Biochemist: How does a nanobody grip a site that mixes charged side chains, greasy ones and backbone groups that want hydrogen bonds? That is the problem posed by the small ribosomal subunit protein uS10 of Brachyspira pilosicoli.

The target sequence is: MKEQKIRVKLKAFDIELIDQSAQSIVASVKKTGARVSGPIPLPTSIRKVTVIRSPHVNIKSREQFEMRVYKRLIDIFDVTPQTTESLKKLALPAGVDVQLK

The starting nanobody, numbered sequentially rather than by an antibody scheme, is: QVQLVESGGGLVQAGDSLRLSCAASGRIDITNHMAWFRQAPGKEREFVAAISLSGDSTYYADSVRGRFTISKDNAKNTVNLRMNSLKSEDTAIYYCAAYQSLNTGRLGRASAVDYWGQGTQVTVSS

In silico complex, binder last:
Amino acid sequence: MKEQKIRVKLKAFDIELIDQSAQSIVASVKKTGARVSGPIPLPTSIRKVTVIRSPHVNIKSREQFEMRVYKRLIDIFDVTPQTTESLKKLALPAGVDVQLK
Amino acid sequence: QVQLVESGGGLVQAGDSLRLSCAASGRIDITNHMAWFRQAPGKEREFVAAISLSGDSTYYADSVRGRFTISKDNAKNTVNLRMNSLKSEDTAIYYCAAYQSLNTGRLGRASAVDYWGQGTQVTVSS
């Protein structure tokens, strides 16, 4: 029975890790005969964190740090049971969040 | 669209055993792990155990390690929790949970669960 489309969403703080992980996913599923669209970059989320310096507190001496959350989207077509098995067994590095849809 | 139906809950005495089952249907093809959580009155849901559907990996909360066993029946798409040496503190509503994430680092977090069952009550009297 032909499987429905699988959508893979990746999130990471490290752009090299997310792109390496996306390549691994594409390579893995193509070996099973699946067609792949992407990886497509999605809008990057920016998260700001404010830290107040303790010894010489000044309203204007606050520091802000930006945390960028990179995102990629991969659509997989012509999915077979071997395709889903390959995805589930793929070793992915810590720091890359991978969600199946 | 994953549907989870728990069964096997009930009232038992301390020291007894009980077996919970969770039947899964729908998008099992993209479900990577299944788990049990529990919620005692006035508390938040807490992780109990998890199992990978594609492999042999199992995970347990410290409070149940050695007493509870999670297993799967791939032919029936069911996940079972055998609970031995039950204590009154095990009294809770037990929920089946499913994950579509490939990551394992969030298996103990209720916020990472994609689908929940409706729960089955387990009551352990002393």

Structural biologist: The nanobody's CDR3 runs along the target's last strand, D97 to K101, while CDR1 lies against the helix carrying target K88. All the structures and outcomes here are model predictions, untested by experiment.

Biochemist: The first trial is D29L, in CDR1. What does that aspartate do?

Structural biologist: Its backbone hydrogen-bonds to target K88, and its charge sits near the like charge of target E3. Leucine is predicted to weaken binding greatly, and no reliable complex emerges. Any relief from repulsion seems outweighed, perhaps because aspartate helps shape the loop.

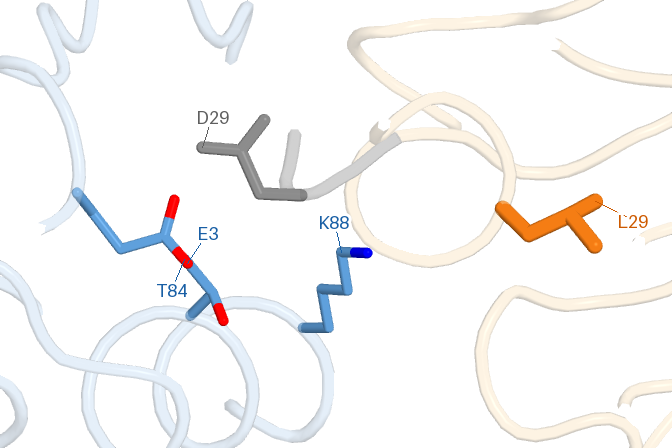
D29L overlaid on the earlier pose near target E3, T84 and K88, with the old side chain gray, the new one orange and target residues blue. Throughout, dashed lines are the polar contacts of just the one model drawn; the text follows the consensus of the predictions, so the two can differ.

Biochemist: What about D29Q/S54V/D114L?

Structural biologist: Besides D29, this replaces S54 in CDR2, which grazes target K88, and D114 in CDR3, which hydrogen-bonds to target Q99. The set is predicted to diminish binding sharply, with no dependable pose. Leucine cannot make that side-chain hydrogen bond, but any of the three could be responsible.

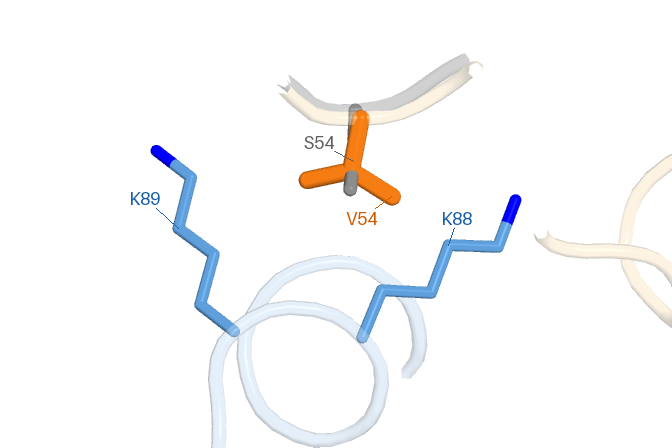
S54V overlaid on the earlier pose beside target K88 and K89.

Biochemist: And I30N/R106Y?

Structural biologist: I30 in CDR1 rests against target I6, L100 and K101, and R106 in CDR3 forms a salt bridge with target D97. Together the substitutions are predicted to weaken binding severely, leaving the placement uncertain. Giving up both a hydrophobic contact and a charge pair could explain it.

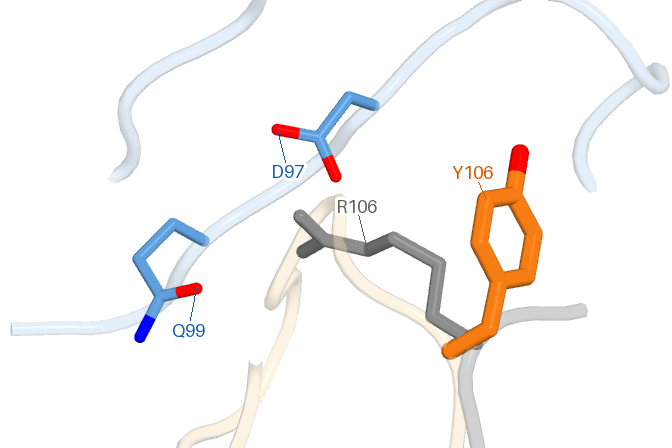
R106Y overlaid on the earlier pose near target D97 and Q99.

Biochemist: How does Q100T/D114N fare, within CDR3?

Structural biologist: The nanobody's Q100 pairs backbone to backbone with target L100, and D114 bonds to target Q99. This pair is predicted to strengthen binding and becomes the running best. T100 keeps the backbone pairing and adds a hydrogen bond to target Q99, which N114 also holds, while nanobody R27 now leans on target Q4. Threonine favors strand geometry and offers a short polar group, which may help, though the substitutions are not separated.

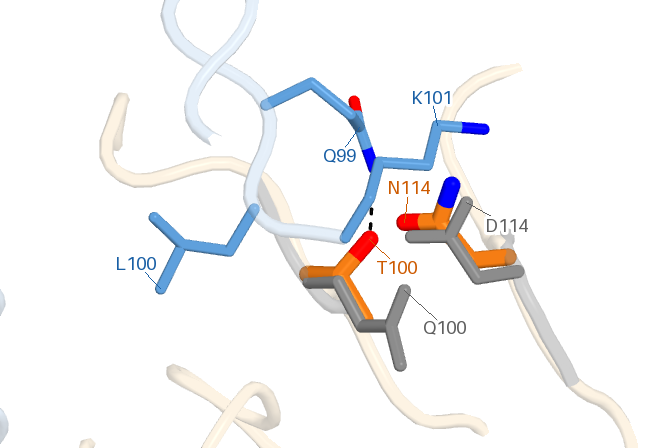
Q100T/D114N with target Q99, L100 and K101.

Biochemist: On that background, what does R27F/S54N do?

Structural biologist: R27 in CDR1 lies against target Q4 and hydrogen-bonds to it and to the backbone of target K5. S54 rests on target K88. The pair is predicted to diminish binding drastically, and no clear pose remains. Phenylalanine lacks arginine's hydrogen-bond donors, a plausible cost, though N54 may contribute.

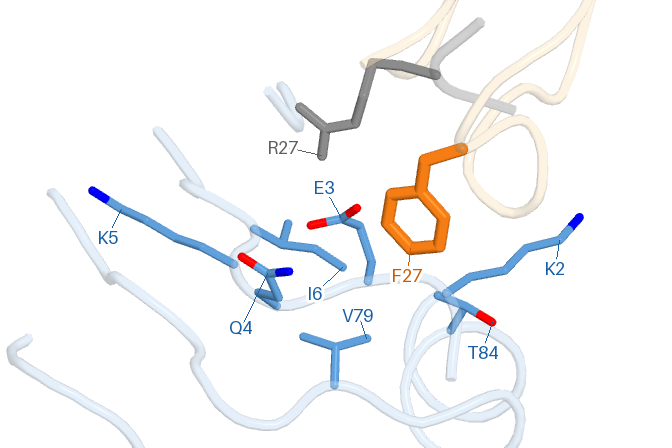
R27F near target K2, E3, Q4, K5, I6, V79 and T84.

Biochemist: Suppose three positions become leucine, as I30L/N32L/S101L?

Structural biologist: I30 covers target I6, L100 and K101, N32 in CDR1 presses on target K88, and S101 in CDR3 hydrogen-bonds to the backbone of target V98. The trio is predicted to weaken binding greatly, without a trustworthy complex. Bulk in place of small polar groups may crowd the interface, but no single culprit is identified.

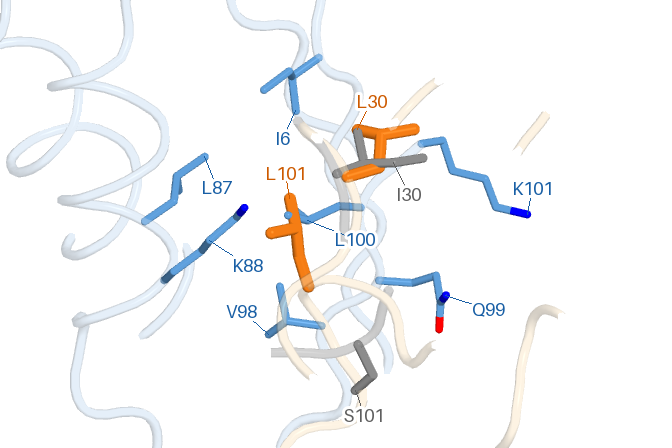
S101L and I30L overlaid on the earlier pose near target I6, L87, K88 and V98 through K101.

Biochemist: What happens with D29G/I30Y/N32H?

Structural biologist: D29 and N32 both meet target K88, and I30 sits on the patch around target L100. Rewriting them is predicted to diminish binding steeply, and the nanobody finds no settled position. Glycine might loosen CDR1 while the two rings demand extra room.

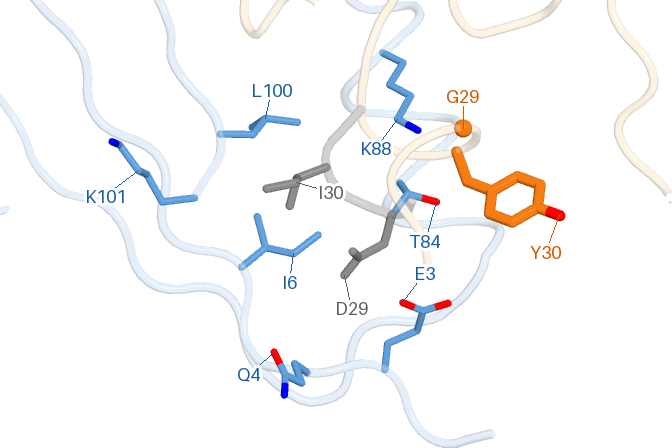
I30Y and D29G overlaid on the earlier pose near target E3, Q4, I6, T84, K88, L100 and K101.

Biochemist: And D29L alone, now on the running best?

Structural biologist: D29 still sits near target E3 with its backbone bonded to target K88. The substitution is again predicted to weaken binding greatly, with no credible pose. The changes in CDR3 apparently do not make CDR1 more tolerant.

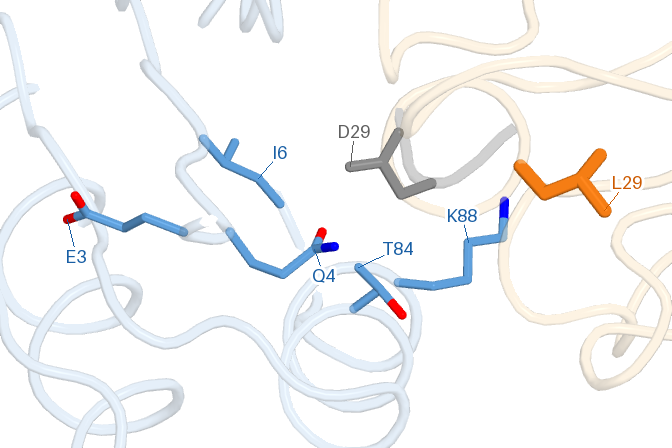
D29L near target E3, Q4, I6, T84 and K88.

Biochemist: What if it comes as D29L/T31N/S54E?

Structural biologist: All three original residues meet target K88, D29 and T31 through their backbones and S54 by packing. The combination is predicted to diminish binding heavily, and the pose is unresolved. Glutamate might in principle attract the lysine, but D29L alone could account for the loss, so we learn little about its companions.

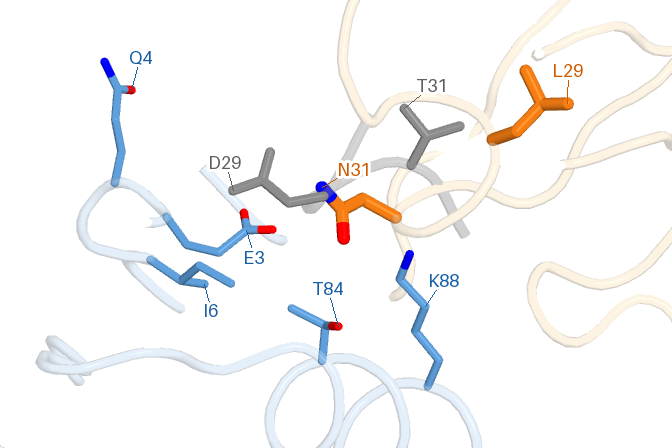
D29L and T31N overlaid on the earlier pose near target E3, Q4, I6, T84 and K88.

Biochemist: What does T31V do by itself?

Structural biologist: T31, in CDR1, reaches target K88 through its backbone. Valine is predicted to leave binding about the same, and is not kept. The backbone bond survives, although nanobody R27 loses its contacts with target Q4. Valine has nearly threonine's shape, so the hydroxyl seems dispensable.

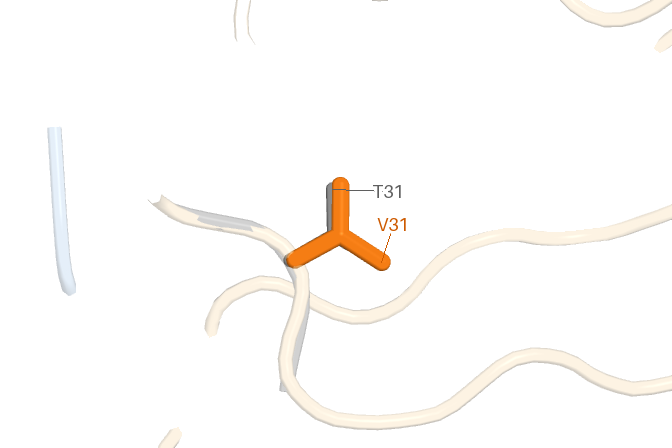
T31V, with no target residue close enough to be drawn.

Biochemist: And N32A, next door?

Structural biologist: N32 lies against target K88. Trimming it to alanine is predicted to boost binding, giving a new running best. A32 only brushes the lysine, but the backbone of nanobody I28 now hydrogen-bonds to it, and S54 gains a hydrogen bond to target E85 and packing against target K89. The smaller side chain probably lets both loops settle onto the helix.

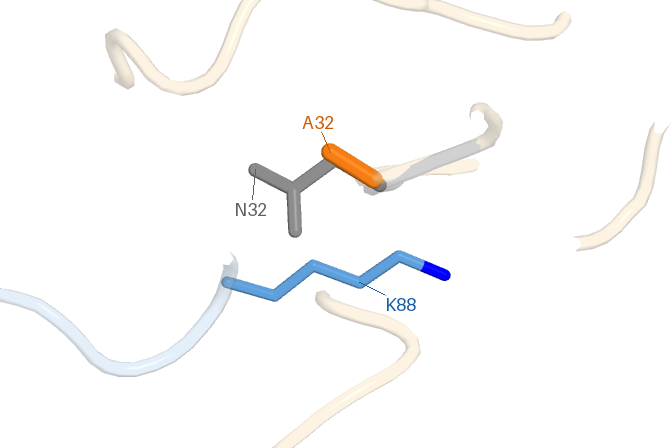
N32A beside target K88.

Biochemist: From there, what about R27H/G55D/S101A?

Structural biologist: R27 bonds to the backbone of target K5, and G55 in CDR2 skims target E85 and K89. S101 hydrogen-bonds to target D97 and the backbone of target V98. These substitutions are predicted to weaken binding drastically, with no convincing arrangement. Each has a possible cost: histidine has less reach, aspartate brings negative charge near E85, and alanine lacks the hydroxyl.

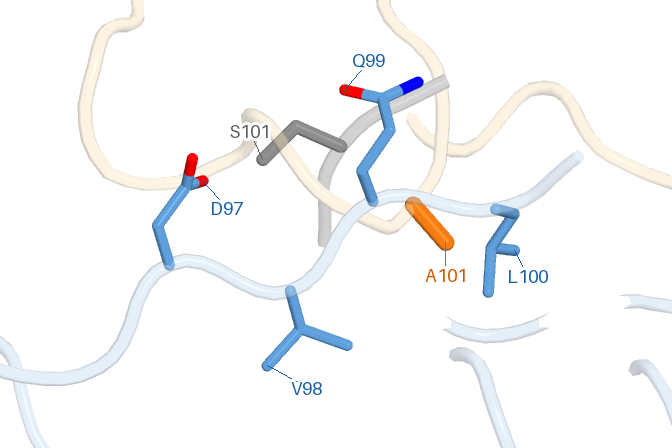
S101A overlaid on the earlier pose near target D97, V98, Q99 and L100.

Biochemist: How about D29L/A110V?

Structural biologist: D29 retains its backbone bond to target K88, while A110 in CDR3 has no lasting target contact. The pair is predicted to diminish binding greatly, and no firm pose appears. That matches D29L alone, so the effect of valine stays unknown.

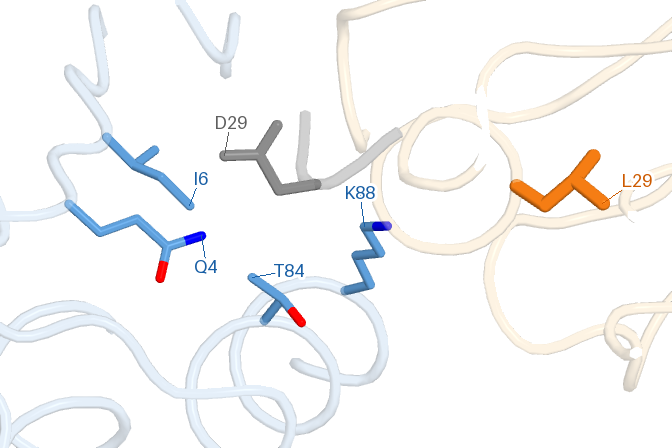
D29L overlaid on the earlier pose near target Q4, I6, T84 and K88.

Biochemist: What does S52N do in CDR2?

Structural biologist: S52 makes no steady contact with the target, yet the substitution is predicted to weaken binding. N52 makes none either, but nanobody S54 loses its hydrogen bond to target E85. The larger side chain may shift the loop.

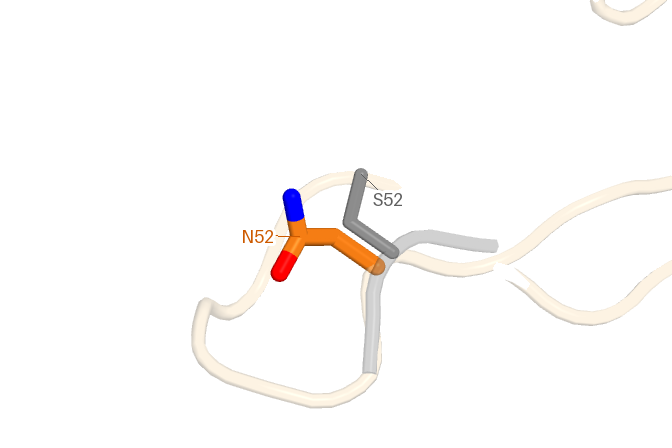
S52N, with no target residue near enough to be drawn.

Biochemist: And S54A/R106Y?

Structural biologist: S54 bonds to target E85 and nestles against target K88 and K89, while R106 by now has no persistent target contact. Binding is predicted to stay essentially unchanged, so the running best stands. A54 keeps the packing on both lysines, and Y106 just reaches target D97. The E85 bond therefore looks optional, and its loss probably does not fully explain S52N. Tyrosine's tolerance here also points toward I30N in the earlier pair, although the background differs.

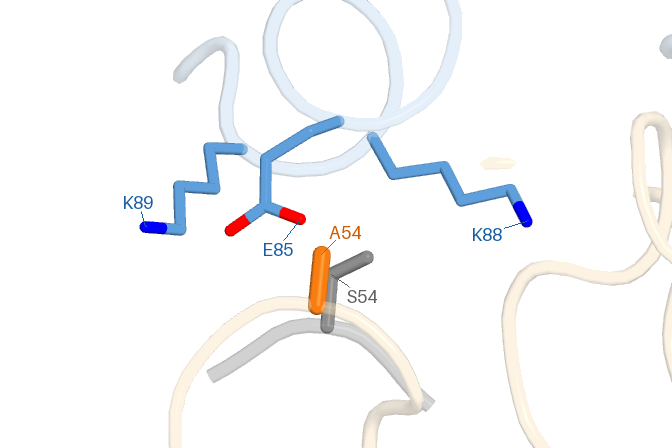
S54A with target E85, K88 and K89.

Biochemist: What comes of combining D29L/S52N?

Structural biologist: D29 holds target K88 through its backbone, and S52 stays off the target. Together they are predicted to weaken binding severely, with no reliable placement. Each is unfavorable alone, and nothing suggests that they compensate for one another.

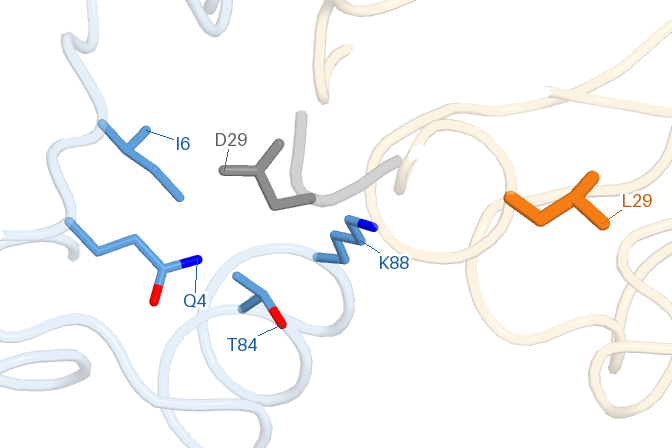
D29L overlaid on the earlier pose beside target Q4, I6, T84 and K88.

Biochemist: And T31V/S54A/G108Q?

Structural biologist: T31 has its backbone bond to target K88, S54 contacts target E85, K88 and K89, and G108 in CDR3 has no steady target contact. The set is predicted to strengthen binding and is carried forward as the running best. V31 keeps the backbone bond, A54 rests on K88 only, Q108 stays clear of the target, and nanobody I30 loses touch with target I6. These contacts do not explain the gain. Replacing glycine might stiffen CDR3, but no trial isolates that substitution.

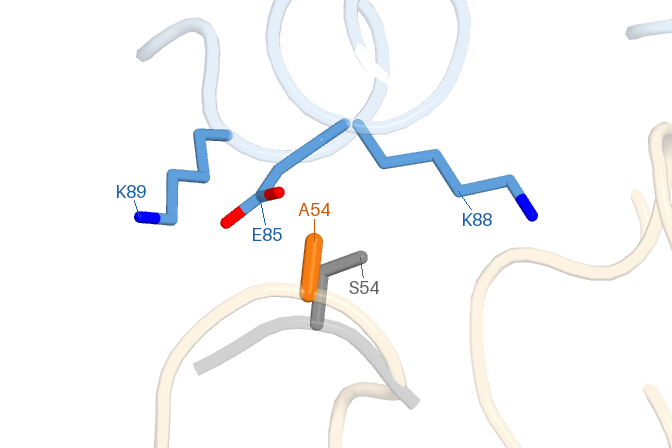
S54A alongside target E85, K88 and K89.

Biochemist: What about T100H/S101D?

Structural biologist: T100 bonds to target Q99 and pairs with the backbone of target L100, while S101 bonds to target D97 and the backbone of V98. The pair is predicted to diminish binding greatly. H100 keeps the pairing and adds a bond to the L100 backbone, but loses Q99. D101 retains the V98 bond and engages Q99, yet places its charge beside target D97. Nanobody N103 also trades the backbone of target V98 for that of A94. Repulsion between the aspartates is a likely cost, though histidine may share the blame.

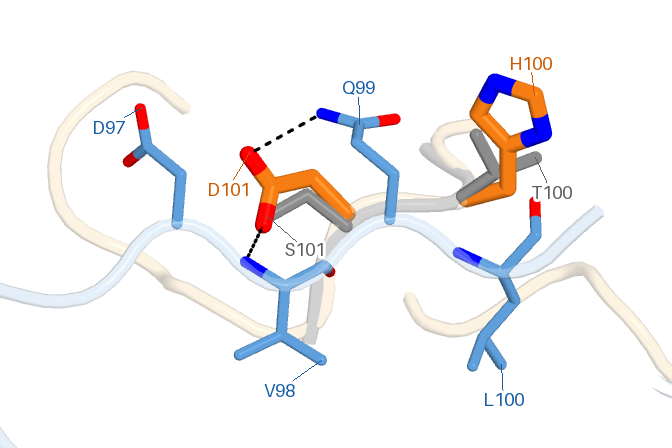
S101D and T100H with target D97, V98, Q99 and L100.

Biochemist: Which design comes out best overall?

Structural biologist: The one carrying T31V/N32A/S54A/Q100T/G108Q/D114N. It is predicted to strengthen binding greatly relative to the start, and its modelled interface is well defined.

Its sequence is: QVQLVESGGGLVQAGDSLRLSCAASGRIDIVAHMAWFRQAPGKEREFVAAISLAGDSTYYADSVRGRFTISKDNAKNTVNLRMNSLKSEDTAIYYCAAYTSLNTGRLQRASAVNYWGQGTQVTVSS

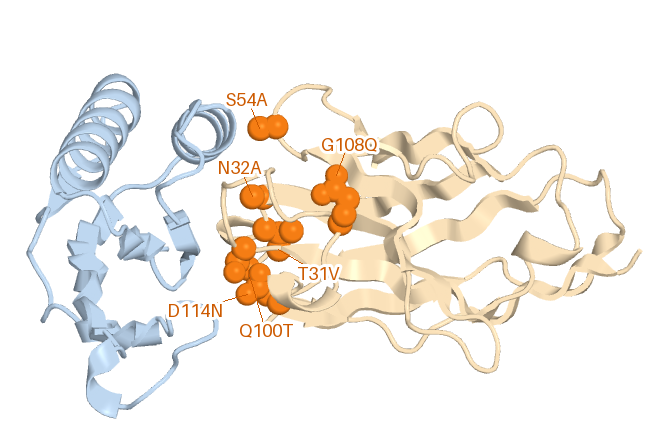
The whole final complex, with the target pale blue, the nanobody pale orange and side chains that differ from the start as orange spheres.

Biochemist: So what does this target want from a binder?

Structural biologist: The predictions favor a CDR3 that pairs with the target's last strand. Small, uncharged polar residues suit that edge, with nanobody T100 bonding to target Q99, S101 to D97 and V98, and N103 to the backbone of V96 and V98. Nanobody L102, never varied, supplies hydrophobic packing against target L87, K88, L92, V98 and L100.

They also favor surrounding target K88 with the backbone groups of nanobody I28, D29 and V31, with small side chains at 32 and 54. The nanobody's R27, which reaches the backbone of target K5, and I30, which covers target L100 and K101, are worth keeping, though they are only changed in combinations. The clearest things to avoid are leucine in place of D29 and asparagine in place of S52. Less certainly, the predictions disfavor bulk at nanobody positions 32 and 101, and a negative charge facing target D97.